Q: The target is a Coenzyme Q-binding protein COQ10 START domain-containing protein from Rhodospirillales.

Target sequence: MFDLVADVQRYPEFLPTWQAVRVRNTKDDGYDTDQVVRLGPVRHTFTTHTQLSAPNAIRVQSSQAPFRQFELLWTFDVADDGGCLITLDVTFELRSRALSALGMLLSRDSVDRMITAFEDRAHRMYGPPANTSHDC

Starting minibinder: SPEAERELQAGIARARAAFAEAAKDMGAAEAQRQLEIVIRHLRQGATVEVYKDDDGEWWALPSLNIGPDDLNQ

Predicted structure:
Amino acid sequence: MFDLVADVQRYPEFLPTWQAVRVRNTKDDGYDTDQVVRLGPVRHTFTTHTQLSAPNAIRVQSSQAPFRQFELLWTFDVADDGGCLITLDVTFELRSRALSALGMLLSRDSVDRMITAFEDRAHRMYGPPANTSHDC
Amino acid sequence: SPEAERELQAGIARARAAFAEAAKDMGAAEAQRQLEIVIRHLRQGATVEVYKDDDGEWWALPSLNIGPDDLNQ
């Protein structure tokens, strides 16, 4: 799972919200991403900075409009049964008038669907049950 | 849970107070629309802070934690 979430260039292949992704300034521990996301009929562009702490954590941050602050933390742990436990923490700050356009993007329902799509992608690429690898 | 319900109602009360004040700046209809969005996030388990900055602009700060147990629902 860590590798799938970190490979943002592949997001448009299986995450319909992501229309386009460009990665810049790639280093061992991170990269910058320019992305176009679609929220209903509207497209938004924004840039994020990603810090990679393989294999356990991915931190994504932005201070560009529409956000004054955006932070997303992915955490990956191996479960007792060898499966992958995923935790997502999201915090963002935006002008309150932007809530109608953007607040729905980071709702629990939207995040749940995104994580299900990652799990489905992993199953298609590695087959069930992939929990015997240690590639959480 | 009783703890989660108490936190939800406290969050709703804070949001109502903030948007009652915000209605003076943005109008009652717009404040009500934004309040409804905030309440939806609160009911989904987020926390949301709403405040006015020193320049007179209104901001929202949602936070959400989604764990493994939530993903298998």

A: All structures and changes in binding here are predictions, not measurements.

Q: What is the expected outcome of the binder swaps Gly45Val and Trp58Leu?

A: Binding is likely much weaker, with no reliable pose. Loop residue Gly45 grazes target Arg108, and Trp58 pairs its backbone with target Ser96. Valine may strain the loop, but either swap could be responsible.

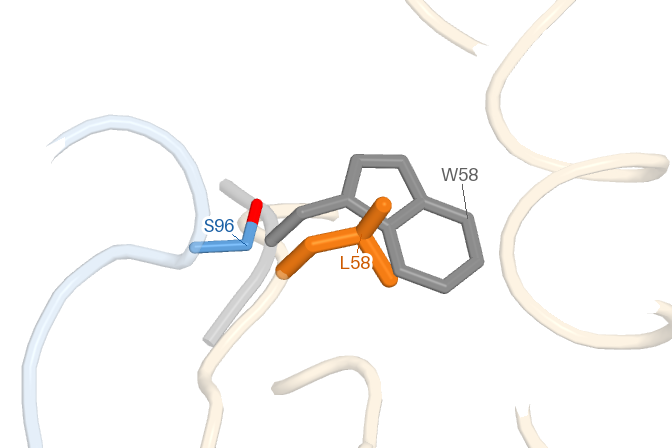
Trp58Leu near target Ser96, with the old side chain gray, the new one orange and target residues blue. Each close-up shows one of several predicted models, with close polar atoms joined by dashes; the text goes by what most predictions agree on, which may be fewer bonds.

Q: Suppose Val38Pro and Leu71Lys are introduced instead. What happens?

A: Binding would probably weaken sharply, and the complex is uncertain. Proline could disrupt the binder's second helix, while lysine puts a charge where Leu71 rests on greasy target Ile86 and Ile115.

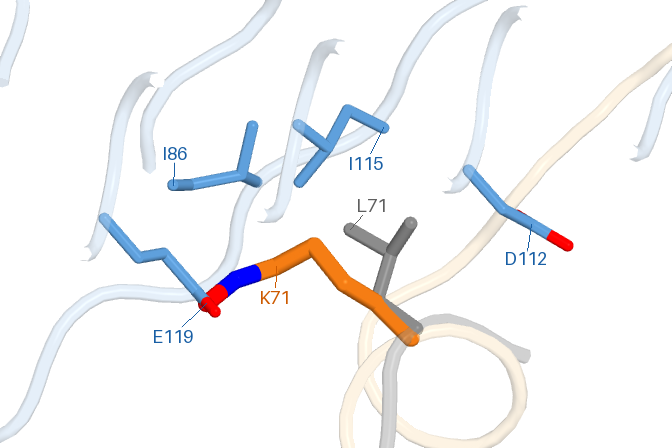
Leu71Lys near target Ile86 and Ile115.

Q: Do Gly67Ser and Pro68Arg improve the fit?

A: Yes, predicted binding improves greatly, making this the working design. In the binder's second strand, Ser67 gains a hydrogen bond to target Thr87. Pro68 only lies against target Leu85 and Ile86, whereas arginine has the backbone NH to pair with Ile86. Its side chain reaches a target helix, hydrogen-bonding to Asp112 and Thr116 and forming a salt bridge with Glu119. Binder Asp70 also pairs with target Cys84, so longer strand pairing plausibly contributes.

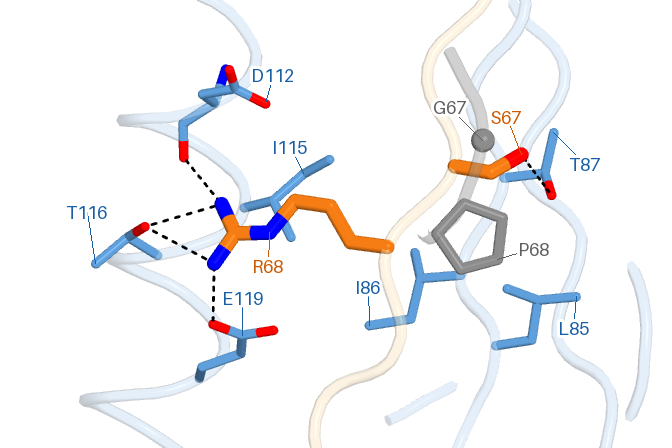
Pro68Arg and Gly67Ser near target Ile86, Thr87, Asp112 and Glu119.

Q: What is expected of Ala46Asp with Leu64Trp?

A: Binding is likely far poorer. Position 46, previously without steady contact, gains a salt bridge to target Arg108. Trp64 extends leucine's packing on that arginine to target Val90, Leu106, Ser107 and Val111. These added contacts don't explain the decline.

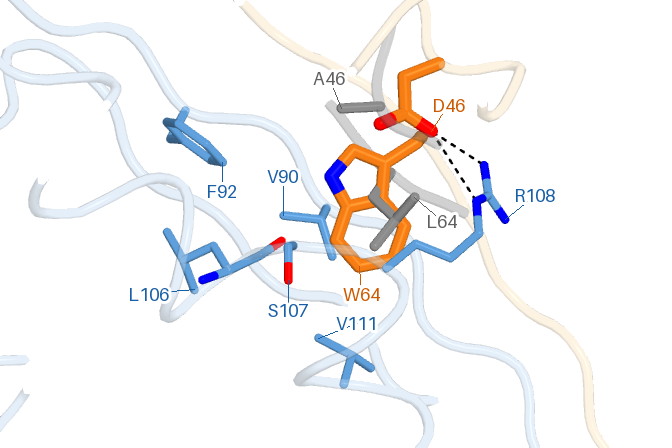
Leu64Trp and Ala46Asp near target Val90, Leu106 and Arg108.

Q: What would Ala60Val and Leu64Tyr do?

A: Binding would likely improve, and both swaps join the working design. Each strand position keeps its backbone pairing. Val60 adds target Leu94 and Ser96 to alanine's contact with Leu99, while Tyr64 reaches beyond target Arg108 to Phe92 and Ser107. Both may fill space beside the target's strand, though their shares are unclear.

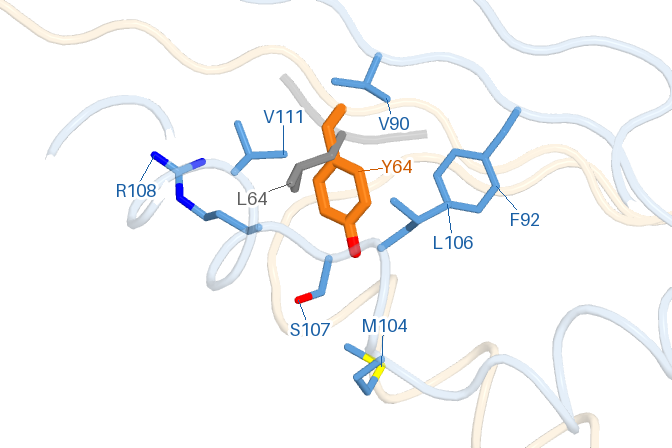
Leu64Tyr near target Phe92, Ser107 and Arg108.

Q: Do Gln44Asn and Tyr64Arg make a better match?

A: No, modelled binding worsens greatly, leaving no dependable pose. Gln44 hydrogen-bonds to target Arg108 and Asp109, which the shorter asparagine may not reach. Arginine at 64 might also be repelled by target Arg108.

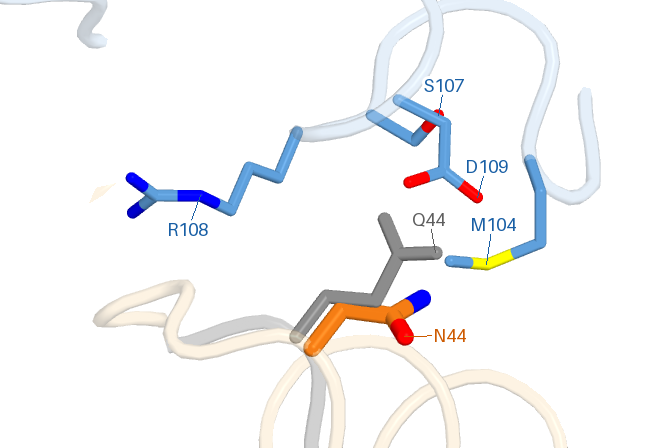
Gln44Asn, laid onto the earlier design's pose, near target Arg108 and Asp109.

Q: What is the outlook for Glu57Ala and Ser63Arg?

A: Binding is likely severely impaired, and the binder's placement is unresolved. Alanine cannot make Glu57's salt bridges to target Arg95 and Arg97, and arginine may be too bulky where Ser63 hydrogen-bonds to target Thr91.

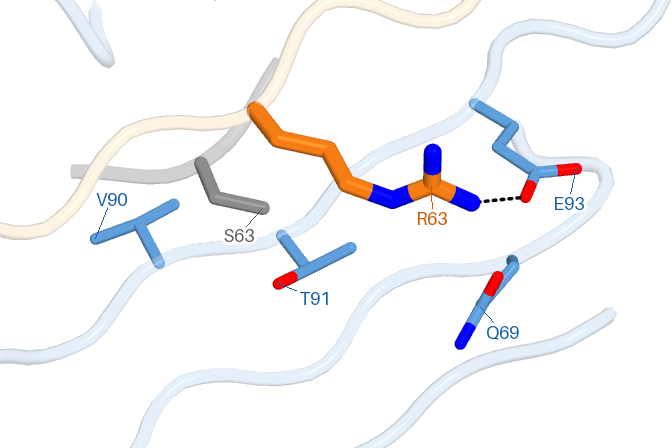
Ser63Arg near target Thr91 and Glu93.

Q: Suppose His41Phe and Asn72Ser go in. How does binding respond?

A: It would likely strengthen, so this becomes the working design. In the second helix, His41 touches target Leu99, Met104 and Ser107 and hydrogen-bonds to Gly103. Phenylalanine gives up that bond and Met104 but adds target Phe92 and Leu106, suggesting that this patch favors a nonpolar ring. Asn72 only brushes target Asp81, and serine makes no lasting contact.

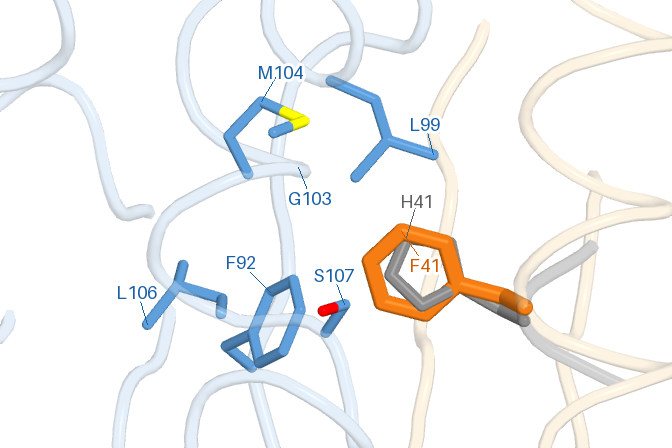
His41Phe near target Phe92, Leu99 and Leu106.

Q: Do Val60Met and Asp70Arg improve complementarity?

A: No, predicted binding worsens. Methionine loses valine's packing on target Leu94. Arg70 keeps the backbone pairing with target Cys84, but loses aspartate's extra hydrogen bond there and its contacts with target Glu119 and Pro129. Either loss could matter.

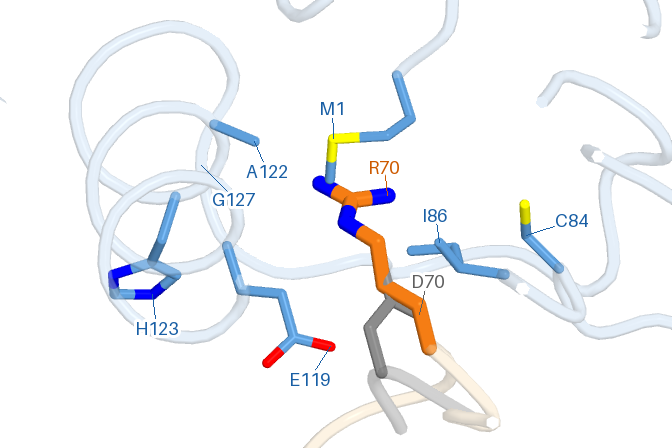
Asp70Arg near target Cys84 and Glu119.

Q: What outcome is expected from Asp69Ser and Gln73Met?

A: Binding is likely comparable, and the working design stays. Serine removes a like charge near target Asp81, but binder Asp70 loses a hydrogen bond to target Cys84, perhaps offsetting that relief. Position 73 hardly meets the target with either side chain.

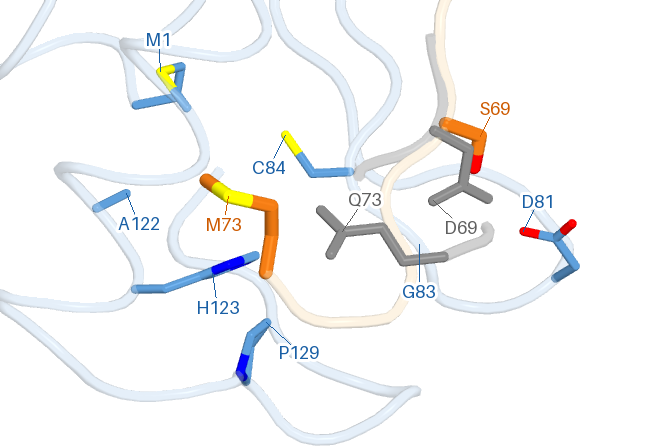
Asp69Ser and Gln73Met near target Asp81 and Cys84.

Q: What would happen with Gln34Asn and Tyr64Lys?

A: Binding would probably drop steeply. Asn34 keeps the hydrogen bond to target Ser96, trading contact with Arg97 for Leu99. Lys64 loses the packing that tyrosine now makes on target Val90, Ser107, Arg108 and Val111. That loss, with a positive charge near Arg108, seems the likelier cause.

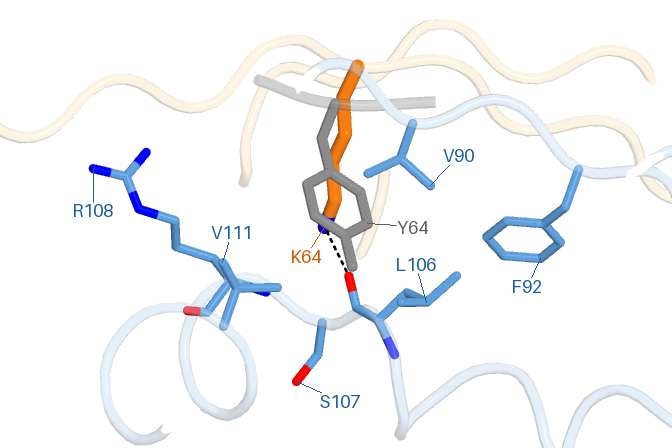
Tyr64Lys near target Val90, Arg108 and Val111.

Q: Do Ile66Val and Arg68Pro suit the target better?

A: No, computed binding declines. The smaller valine loses touch with target Val111 and Asp112. Proline gives up backbone pairing with target Ile86 and salt bridges to Asp112 and Glu119, and neighboring binder Ser67 loses its bond to target Thr87.

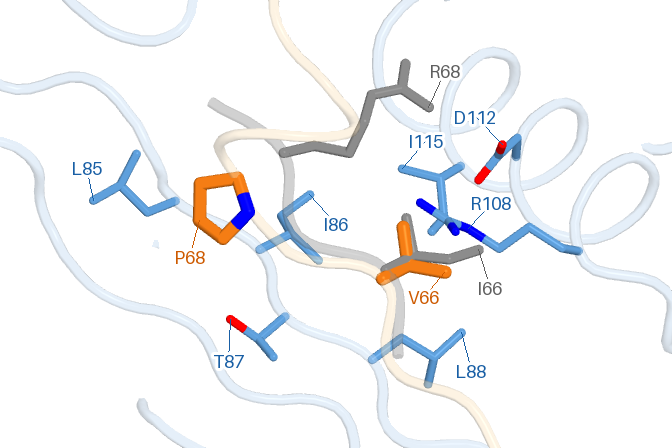
Ile66Val and Arg68Pro near target Ile86, Asp112 and Ile115.

Q: How are Phe41Leu and Leu61Gly expected to fare?

A: Binding is likely impaired. Leu41 retains only target Ser107 from the ring's broad patch, and Gly61 has no side chain to lay against target Phe92 and Glu93. Both plausibly leave gaps.

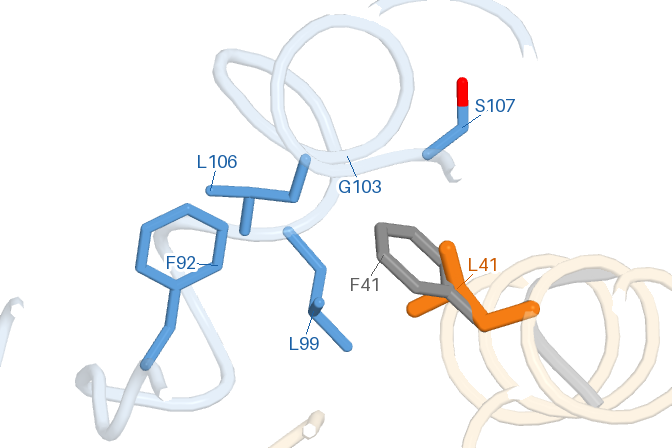
Phe41Leu near target Phe92, Leu99 and Ser107.

Q: Suppose the swaps are Ile37Tyr and Tyr64Leu. What then?

A: Binding would probably weaken. Tyr37 touches target Leu99 and Ser100 just as isoleucine does. Leu64 packs only against target Arg108 and cannot make tyrosine's hydrogen bonds to the backbone of Leu106 and Ser107, which points toward position 64.

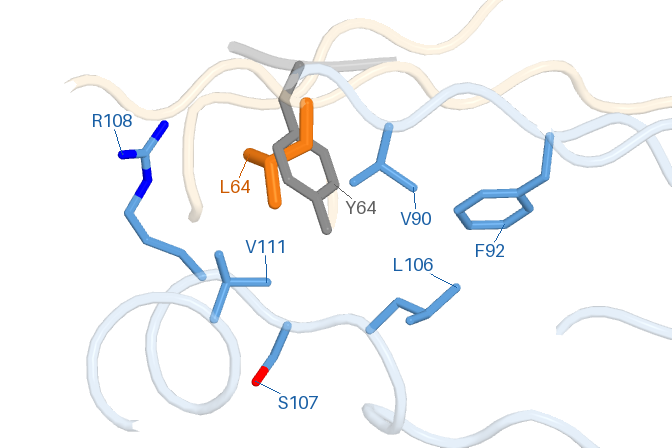
Tyr64Leu near target Leu106, Ser107 and Arg108.

Q: Do Pro62Phe and Ile66Val improve the interface?

A: No, predicted binding is about unchanged, so neither is kept. Phe62 preserves proline's contacts with target Phe92 and adds Leu99, while Val66 again loses target Val111 and Asp112. Unless these effects cancel, valine is tolerated, implicating Arg68Pro in the earlier pairing.

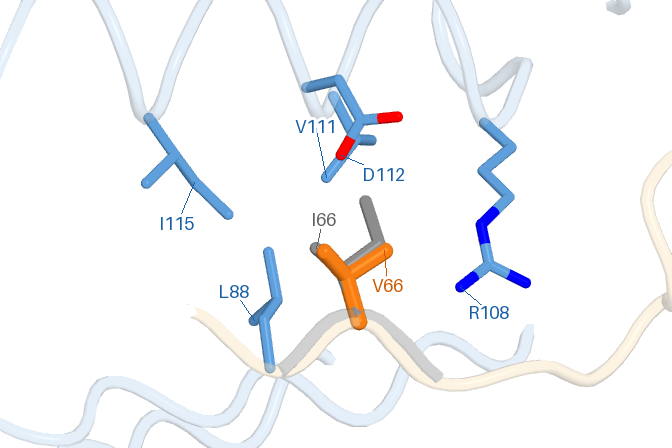
Ile66Val near target Val111, Asp112 and Ile115.

Q: What is the forecast for Phe41Arg and Ile66Leu?

A: Binding is likely much worse, with no trustworthy pose. Arginine would bring a charge into the greasy patch around target Phe92 and Leu99. Leucine branches differently from isoleucine and may fit poorly against target Val111 and Ile115.

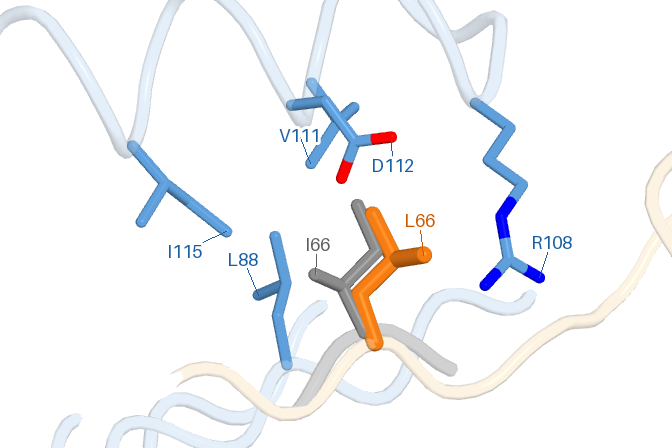
Ile66Leu near target Leu88, Val111 and Ile115.

Q: How would Phe41Asn and Ile66Trp affect binding?

A: It would probably fall sharply. Asn41 merely skims target Gly103, abandoning the ring's patch. Trp66 shifts from target Asp112 and Ile115 toward Leu88, Leu106 and Ser107, and binder Gln44 loses its hydrogen bonds to target Arg108 and Asp109. Lost packing and crowding could both contribute.

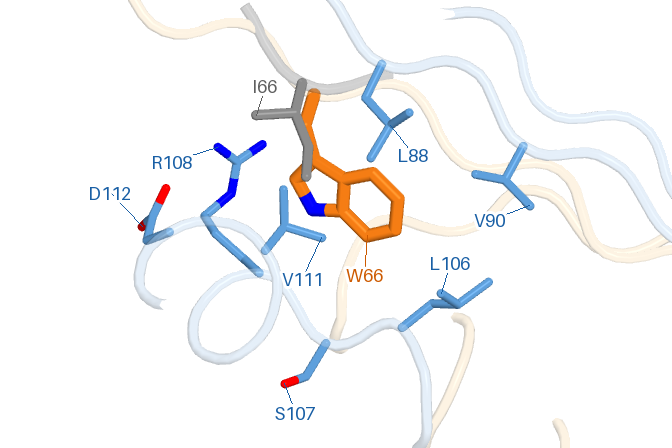
Ile66Trp near target Leu88, Leu106 and Val111.

Q: Which design ranks best overall?

A: The one carrying His41Phe, Ala60Val, Leu64Tyr, Gly67Ser, Pro68Arg and Asn72Ser. It has a confident modelled interface and is predicted to bind far better than the start.

Final sequence: SPEAERELQAGIARARAAFAEAAKDMGAAEAQRQLEIVIRFLRQGATVEVYKDDDGEWWVLPSYNISRDDLSQ

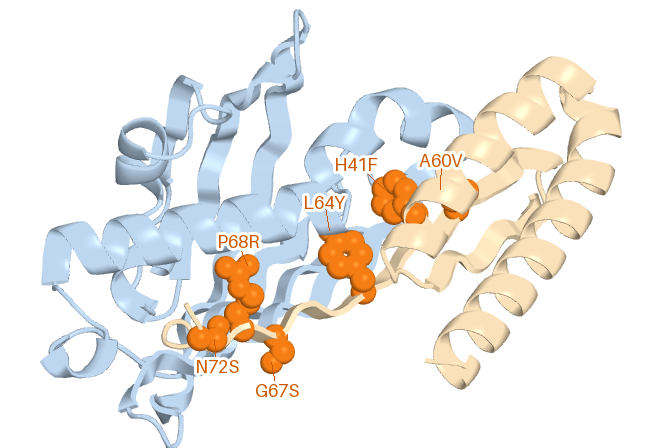
The final complex, with the target pale blue, the binder pale orange and side chains that differ from the start as orange spheres.

Q: What does this target want from a binder?

A: The predictions favor backbone pairing from binder positions 58 to 70, running along the target from Ser96 to Cys84. On that strand they favor a compact valine at 60, tyrosine at 64 for packing and hydrogen bonds, and isoleucine or perhaps valine at 66. Serine at 67 meets target Thr87, and arginine at 68 reaches acidic target Asp112 and Glu119. The binder's helix does best with phenylalanine at 41, covering target Phe92, Leu99 and Leu106. Binder Glu57 and Gln44 supply polar contacts that appear worth keeping.

Because the swaps come in pairs, individual effects remain inferences. Still, the predictions argue against proline at 38 or 68, positive charge at 41 or 64, smaller side chains at 41, and tryptophan at 64 or 66, where extra contacts bring no expected gain.